# Sequence edits to a nanobody against a MerR family regulator

The target is a MerR family transcriptional regulator from Aurantimonas, possibly a single domain of the protein.

Target sequence: MNLAIGDLSRRTGVKIPTIRYYEEIGLLPAPPRSAGNRRLYGEAHLRRLGFVRHARELGFDIEAIRELLDLAGHPTRPCAKADEIATAHLADIDRKRSEEHTS

Starting nanobody, numbered sequentially along the chain: QVQLVESGGGLVQAGGSLRLSCAASGATDSILIMTWFRQAPGKEREFVAAVAVKRDVTTYLPSVKGRFTISRDNAKNTVYLQMSSLKPEDTAVYYCGGIALSGGVDFSFVNYWGQGTQVTVSS

Here is the predicted structure of the unmutated complex.
């Protein structure tokens, strides 16, 4: 099975920017490339992304999901790098909220 | 290959309590999350609570948070739902579910379901 990112998005219901975010933080492994240098998402990516999406919908946070996947023998990126990205993301959200409260 | 068996349902008056149990057996090592869903007549199946296996991380439907508690006994492969301050709107068939990494492309989130146990809350 070889899927483009758009096909992966349609099958899982996860928006492309979110798929890319999960790749960036190591929750979804980087896909192999075709001879034409296109990303090739396989069944393992589909399974993992589906699980992540649904666990998020139930209210589990990213770090809980990472630990579940690690315990299940599906290693993810080191936690320190993901924490740096998540911290920056949270800081950006806080900044936007402060701007909204000033008039 | 995974069997889930619910018990503990019944008739209870509003304001009362019940504890549901879900015993898991078979090839349970692949299960990452145990969950409770419920379905009232004429309604879609609704998420109630979930707990991560081997951890104490839990999530709840907002309308039951503070009234319901999900917990696990790993030694018994059993998940519980302690329900208190029950309301008539909690009346439903309660289903235990097990969630693993899906091997297929159908995106069925819950991979294993129990038979369900009826909870009826009278006014």
């Amino acid at each position: 099975m070889n899927l483009a990112i758009g096909d992966l998005s349609r099958r899982t219901g996860v928006k492309i920017p979110t798929i890319r975010y999960y790749e960036e933080i190591g929750l979804l492994p980087a896909p192999p490339r075709s001879a034409g240098n296109r990303r090739l998402y396989g069944e393992a990516h589909l399974r993992r992304l589906g699980f992540v999406r649904h666990a998020r919908e139930l209210g589990f946070d990213i770090e809980a999901i990472r630990e579940l996947l690690d315990l299940a023998g599906h290693p993810t990126r080191p936690c320190a790098k993901a924490d740096e990205i998540a911290t920056a993301h949270l800081a950006d959200i806080d900044r936007k909220r402060s701007e909204e409260h000033t008039s | 290959q995974v069997q889930l068996v619910e018990s503990g349902g019944g008739l209870v008056q509003a304001g009362g309590s019940l504890r549901l149990s879900c015993a898991a057996s078979g090839a349970t090592d692949s299960i990452l999350i145990m969950t409770w869903f419920r379905q009232a007549p004429g309604k879609e199946r609704e998420f109630v609570a979930a707990v991560a296996v081997k951890r104490d991380v839990t999530t709840y439907l907002p309308s039951v948070k503070g009234r319901f508690t999900i917990s696990r006994d790993n030694a018994k492969n059993t998940v519980y739902l302690q329900m208190s301050s029950l309301k008539p709107e909690d009346t439903a068939v309660y289903y235990c579910g097990g969630i693993a990494l899906s091997g297929g492309v159908d995106f069925s989130f819950v991979n294993y379901w129990g038979q369900g146990t009826q909870v009826t809350v009278s006014s």

All structures and effects on binding described here are computed, and none has been tested by experiment.

Trial 1. L101P and S102T, in the binder's CDR3, are together predicted to be harmful, and the starting design remains the parent. L101 lies against target F51, L69 and H74, whereas proline only grazes R47, F51 and H74. T102 loses the faint contact of serine with target R47. Reduced hydrophobic coverage is a plausible cause, although the edits are not tested separately.

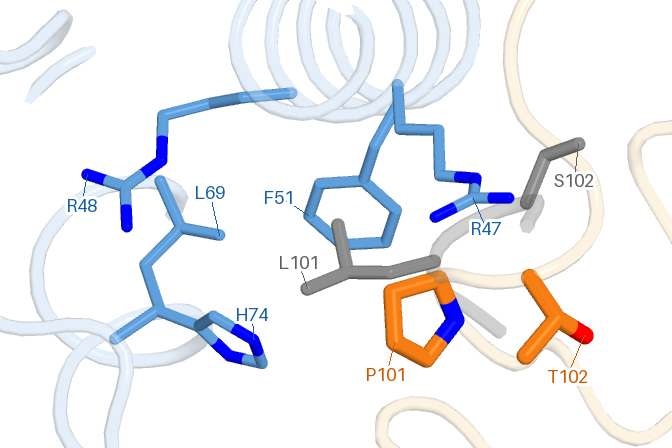
Binder edits L101P and S102T near target R47, F51, L69 and H74, with old side chains in gray, new ones in orange and target residues in blue. Only one of the repeated predictions is pictured each time, with dashes for its possible hydrogen bonds; a bond that most other predictions lack is treated as absent in the text.

Trial 2. The CDR2 edits A50I, V53L and T59W score far below the parent and are dropped. The variant cannot be placed reliably on the target. In the parent, binder A50 touches target F60, V53 has no stable contact, and T59 rests against L58, G59 and F60 while hydrogen bonding to the L58 backbone. Tryptophan removes the threonine hydroxyl and, like I50, may crowd this target loop.

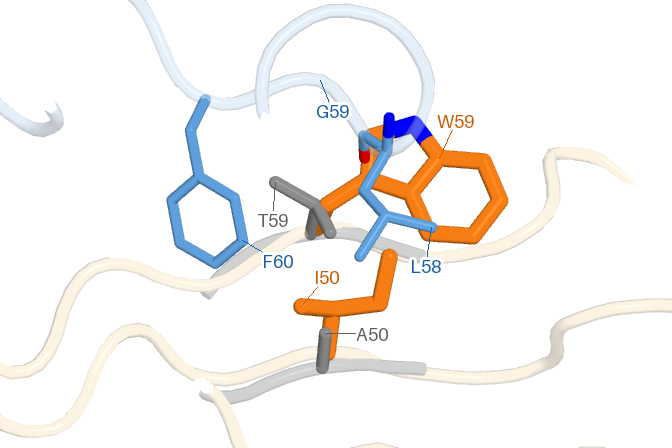
T59W and A50I, overlaid on the parent's pose, beside target L58, G59 and F60.

Trial 3. A100T with S102E, in CDR3, is computed to be favorable and gives a new parent. Glutamate turns a marginal contact with target R47 into a salt bridge, while T100 only brushes target F51, as alanine does. The charge pairing is the likelier source of the gain, which comes despite binder F107 losing contact with target L46.

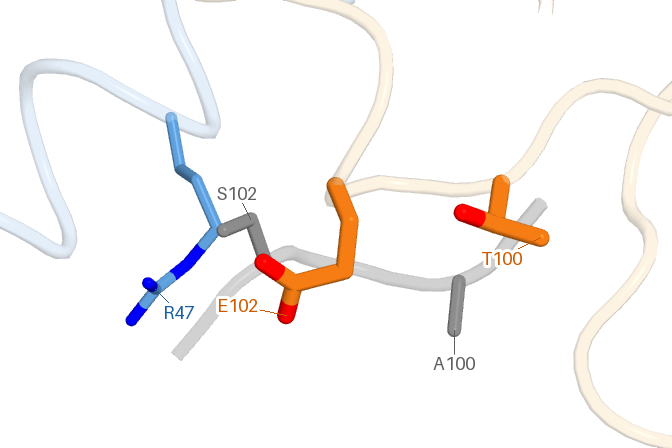
S102E and A100T, shown with target R47.

Trial 4. G104T and F107W, in CDR3, are predicted to be neutral, so the parent is retained. Neither original residue holds a stable contact. W107 now lies against target T12, L46 and G50, T104 grazes R47, and binder F109 gains target A55. However, the salt bridge from binder E102 to R47 disappears, which may offset the added packing.

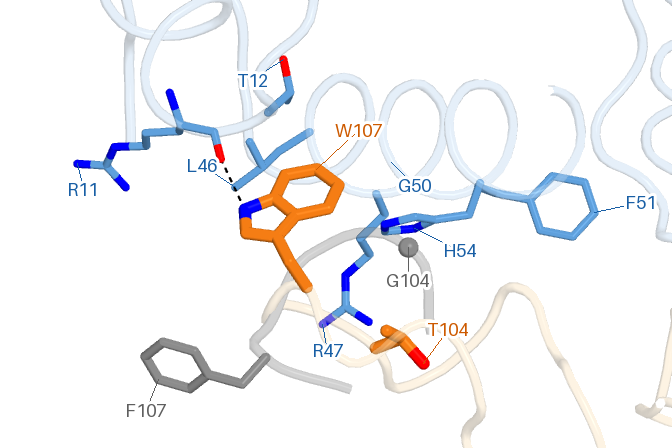
F107W and G104T with target T12, L46, R47, G50 and neighboring residues.

Trial 5. The combination of A50M, G104L and F109T is a much poorer predicted binder and is discarded. No dependable binding mode emerges. In the parent, binder A50 meets target F60, F109 covers target H54 and L58, and G104 makes no lasting contact. As in trial 2, a larger residue at 50 may not fit, but the other edits could equally be responsible.

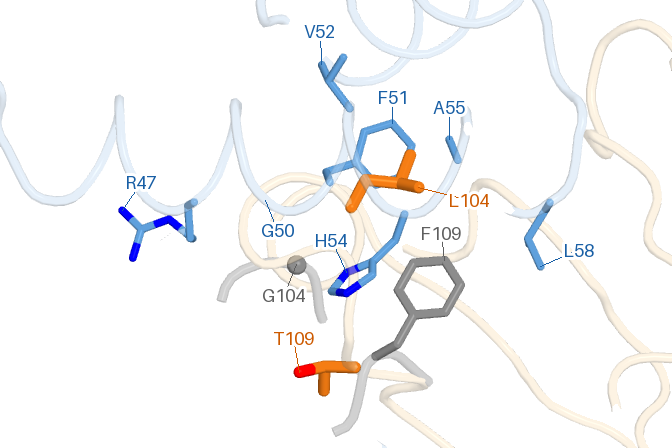
F109T and G104L, overlaid on the parent's pose, near target R47, F51, H54 and L58.

Trial 6. With I33L in CDR1 and E102F and D106F in CDR3, the design ranks far lower, and the parent stands. Its position on the target is uncertain. The edits reshape a side chain that contacts target F51, F60 and L68, remove the acid that pairs with target R47, and put an aromatic ring at 106, which has no stable partner in the parent.

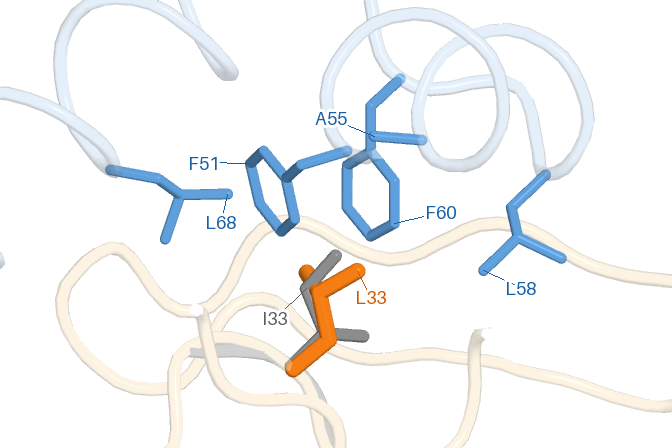
I33L, overlaid on the parent's pose, among target F51, A55, L58, F60 and L68.

Trial 7. D106A alone is predicted to be harmless but brings no gain and is not adopted. Neither aspartate nor alanine at this CDR3 position contacts the target consistently, so the carboxylate appears dispensable in this parent.

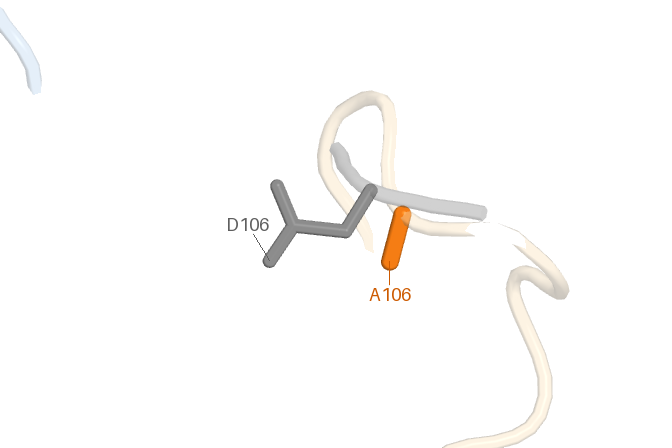
D106A, with no target residue near enough to be drawn.

Trial 8. A52L, in CDR2, is predicted to be helpful and is carried forward. Alanine touches target F60 and L68, and leucine keeps both while reaching A64. The longer nonpolar side chain probably fills this hydrophobic patch more completely. The gain comes even though binder L32, I33 and L101 lose contact with target A72, L68 and L69, respectively.

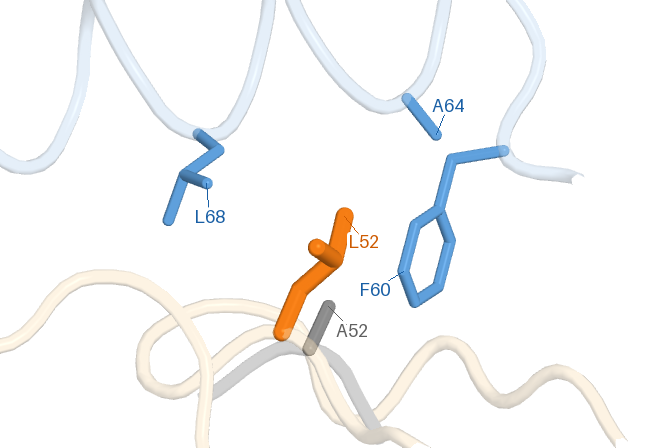
A52L beside target F60, A64 and L68.

Trial 9. R55K in CDR2 and V105I in CDR3 score level with the parent, which is kept. Like arginine, K55 forms a salt bridge with target E67 and lies along E67 and L71. I105 touches target R47 just as valine does. These conservative edits preserve the local chemistry, and a new contact between binder K54 and target A72 brings no evident benefit.

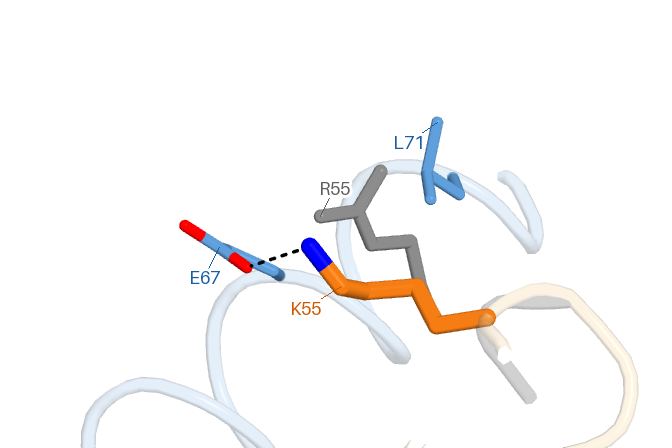
R55K beside target E67 and L71.

Trial 10. L52R, T100S and L101V are computed to be strongly unfavorable and are not retained. The variant has no reliable placement. In the parent, binder T100 grazes target F51 and L101 contacts F51 and H74. L52R is the most drastic edit chemically, since it brings a charge to the nonpolar patch of target F60, A64 and L68, but its role is not isolated.

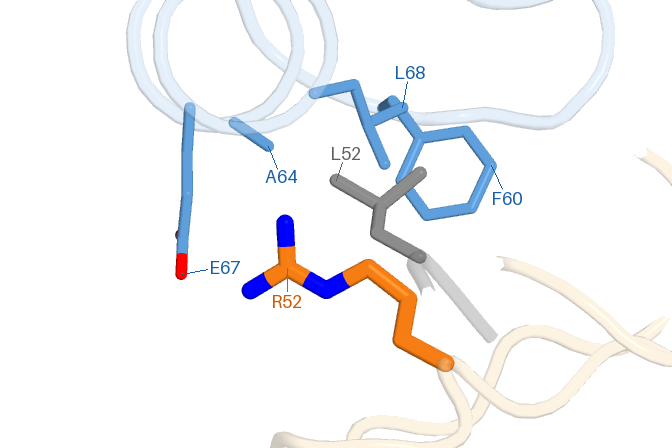
L52R with target F60, A64, E67 and L68.

Trial 11. The variant carrying L32Y, V57K and F109M ranks lower than the parent and is set aside. In CDR1, Y32 keeps target F51 and adds L68 and A72. In CDR2, K57 keeps F60, adds A64 and forms a salt bridge with D61. M109 preserves the contacts with H54 and L58, and binder I33 gains A55. Against this, binder K54 and R55 lose target L71, and binder T59 loses G59. The contacts do not clearly explain the decline.

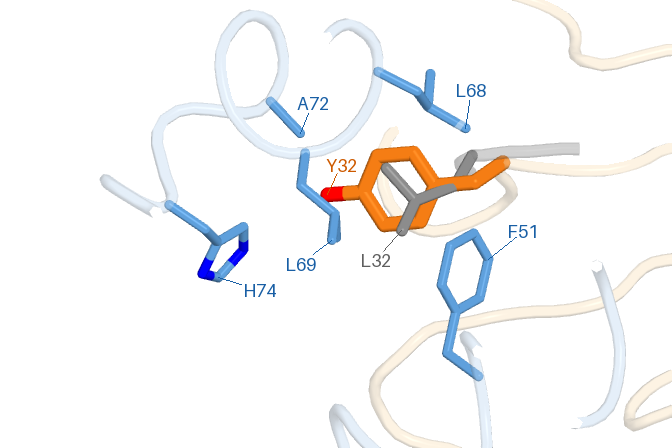
L32Y with target F51, L68, L69, A72 and H74.

Trial 12. L32F, I33Y and L101R score far below the parent, which is unchanged. The modeled complex is too uncertain to assign contacts. In the parent, all these binder residues are aliphatic and touch target F51, with I33 also reaching F60 and L101 reaching H74. Added rings and a positive charge may be incompatible with close packing around F51.

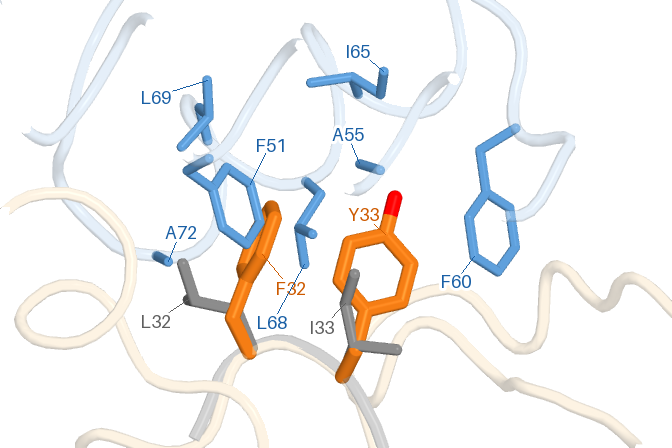
I33Y and L32F, overlaid on the parent's pose, near target F51, F60, L68 and A72.

Trial 13. I33L on its own is predicted to be very harmful and is dropped. Leucine contacts target F51 and F60 just as isoleucine does, and the only contact lost is between binder T59 and target G59. This hardly accounts for so large an effect. The β-branched shape of isoleucine may matter for the fit or for the CDR1 conformation, and this edit could also explain trial 6.

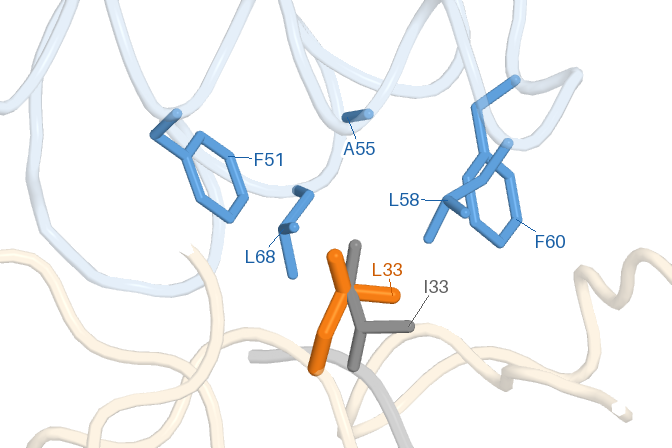
I33L among target F51, A55, L58, F60 and L68.

Trial 14. I99W with F109K, in CDR3, yields a much poorer predicted binder and is not pursued. Position 99 leaves target F51, and the tryptophan instead occupies H54 and L58, the former partners of binder F109. K109 makes no stable contact, while binder F107 gains target G50. Lost packing at F51 and a lysine ill suited to the L58 surface may both contribute.

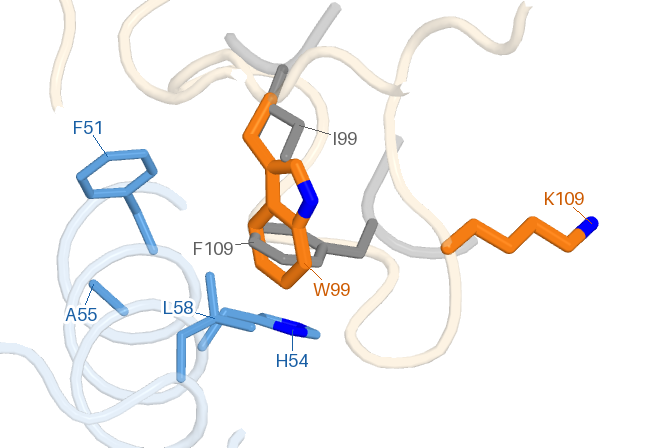
I99W and F109K with target F51, H54, A55 and L58.

Trial 15. F107P and F109P, in CDR3, rank higher and define the new parent. F107 only skims target R53 and H54, and P107 skims H54. P109 keeps H54 but gives up L58. Elsewhere, binder I33, L101 and E102 gain packing against target A55, R48 and R47, respectively. The prolines may restrain the loop in a shape that seats these other residues better.

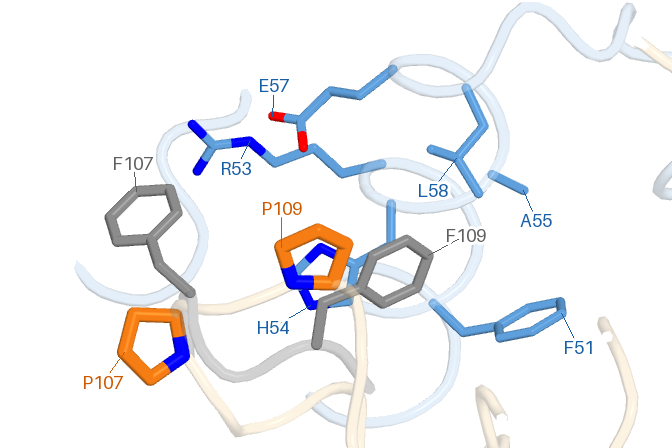
F109P and F107P near target R53, H54, A55 and L58.

Trial 16. The CDR3 edits L101V, V105A and N111T score above the parent and are adopted. V101 retains target R48, F51 and H74 and adds R47, while A105 keeps L46 and releases R47. Position 111 has no stable contact before or after. Binder L32 regains target A72, and E102 loses its packing against R47. Smaller side chains may let the loop settle closer, though no edit can be credited individually. The presence of L101V here suggests that it is not the main problem in trial 10.

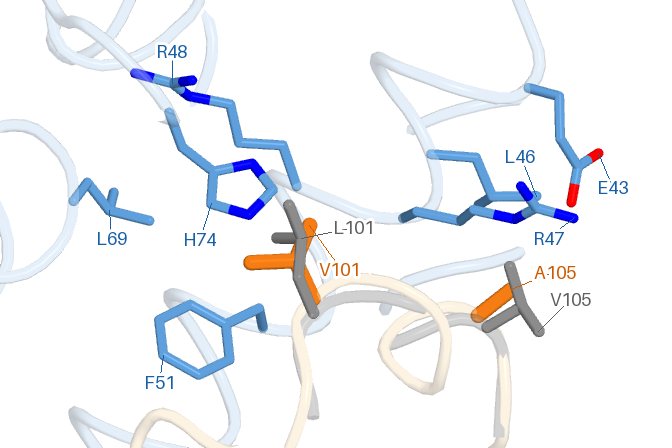
L101V and V105A with target L46, R47, R48, F51 and H74.

The design from trial 16 is the best overall. It carries A52L, A100T, L101V, S102E, V105A, F107P, F109P and N111T, and is a far better predicted binder than the starting nanobody, with a confidently modeled interface.

Final sequence: QVQLVESGGGLVQAGGSLRLSCAASGATDSILIMTWFRQAPGKEREFVAAVLVKRDVTTYLPSVKGRFTISRDNAKNTVYLQMSSLKPEDTAVYYCGGITVEGGADPSPVTYWGQGTQVTVSS

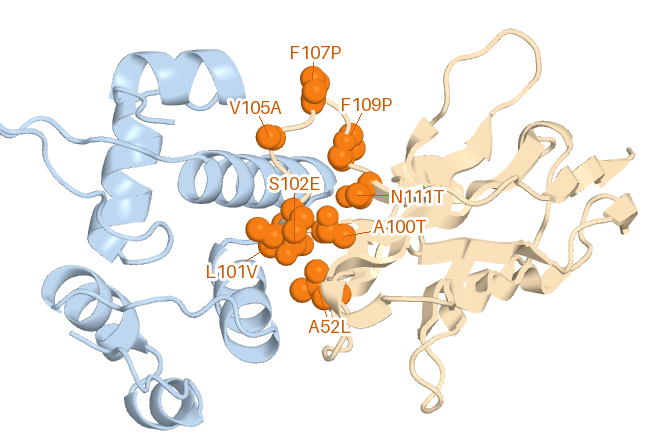
The final complex, with the target in pale blue, the binder in pale orange and side chains that differ from the start as orange spheres.

The predictions favor a binder that covers target F51, F60 and L68 with closely fitting aliphatic side chains. Binder L32, I33, I99 and V101 surround F51, while I33, A50, L52 and V57 meet F60. The clearest preferences, each shown by a single edit, are isoleucine over leucine at 33 and leucine over alanine at 52. Framework F47 covers target L58, and binder T59 hydrogen bonds to the L58 backbone.

Around this core, either arginine or lysine at binder position 55 pairs with target E67. Glutamate at 102 accompanies a predicted gain, although its salt bridge to R47 is absent from the final model. In CDR3, the predictions favor compact residues at 101 and 105 and prolines at 107 and 109, with P109 and the backbone of D106 engaging target H54.

Variants with bulkier residues at 33, 50, 59 or 99, or with a positive charge at 52, 101 or 109, all rank far lower. These edits are best avoided, with the caveat that each is tested only in combination. Additional contacts alone do not ensure a better prediction, as trials 4 and 11 show.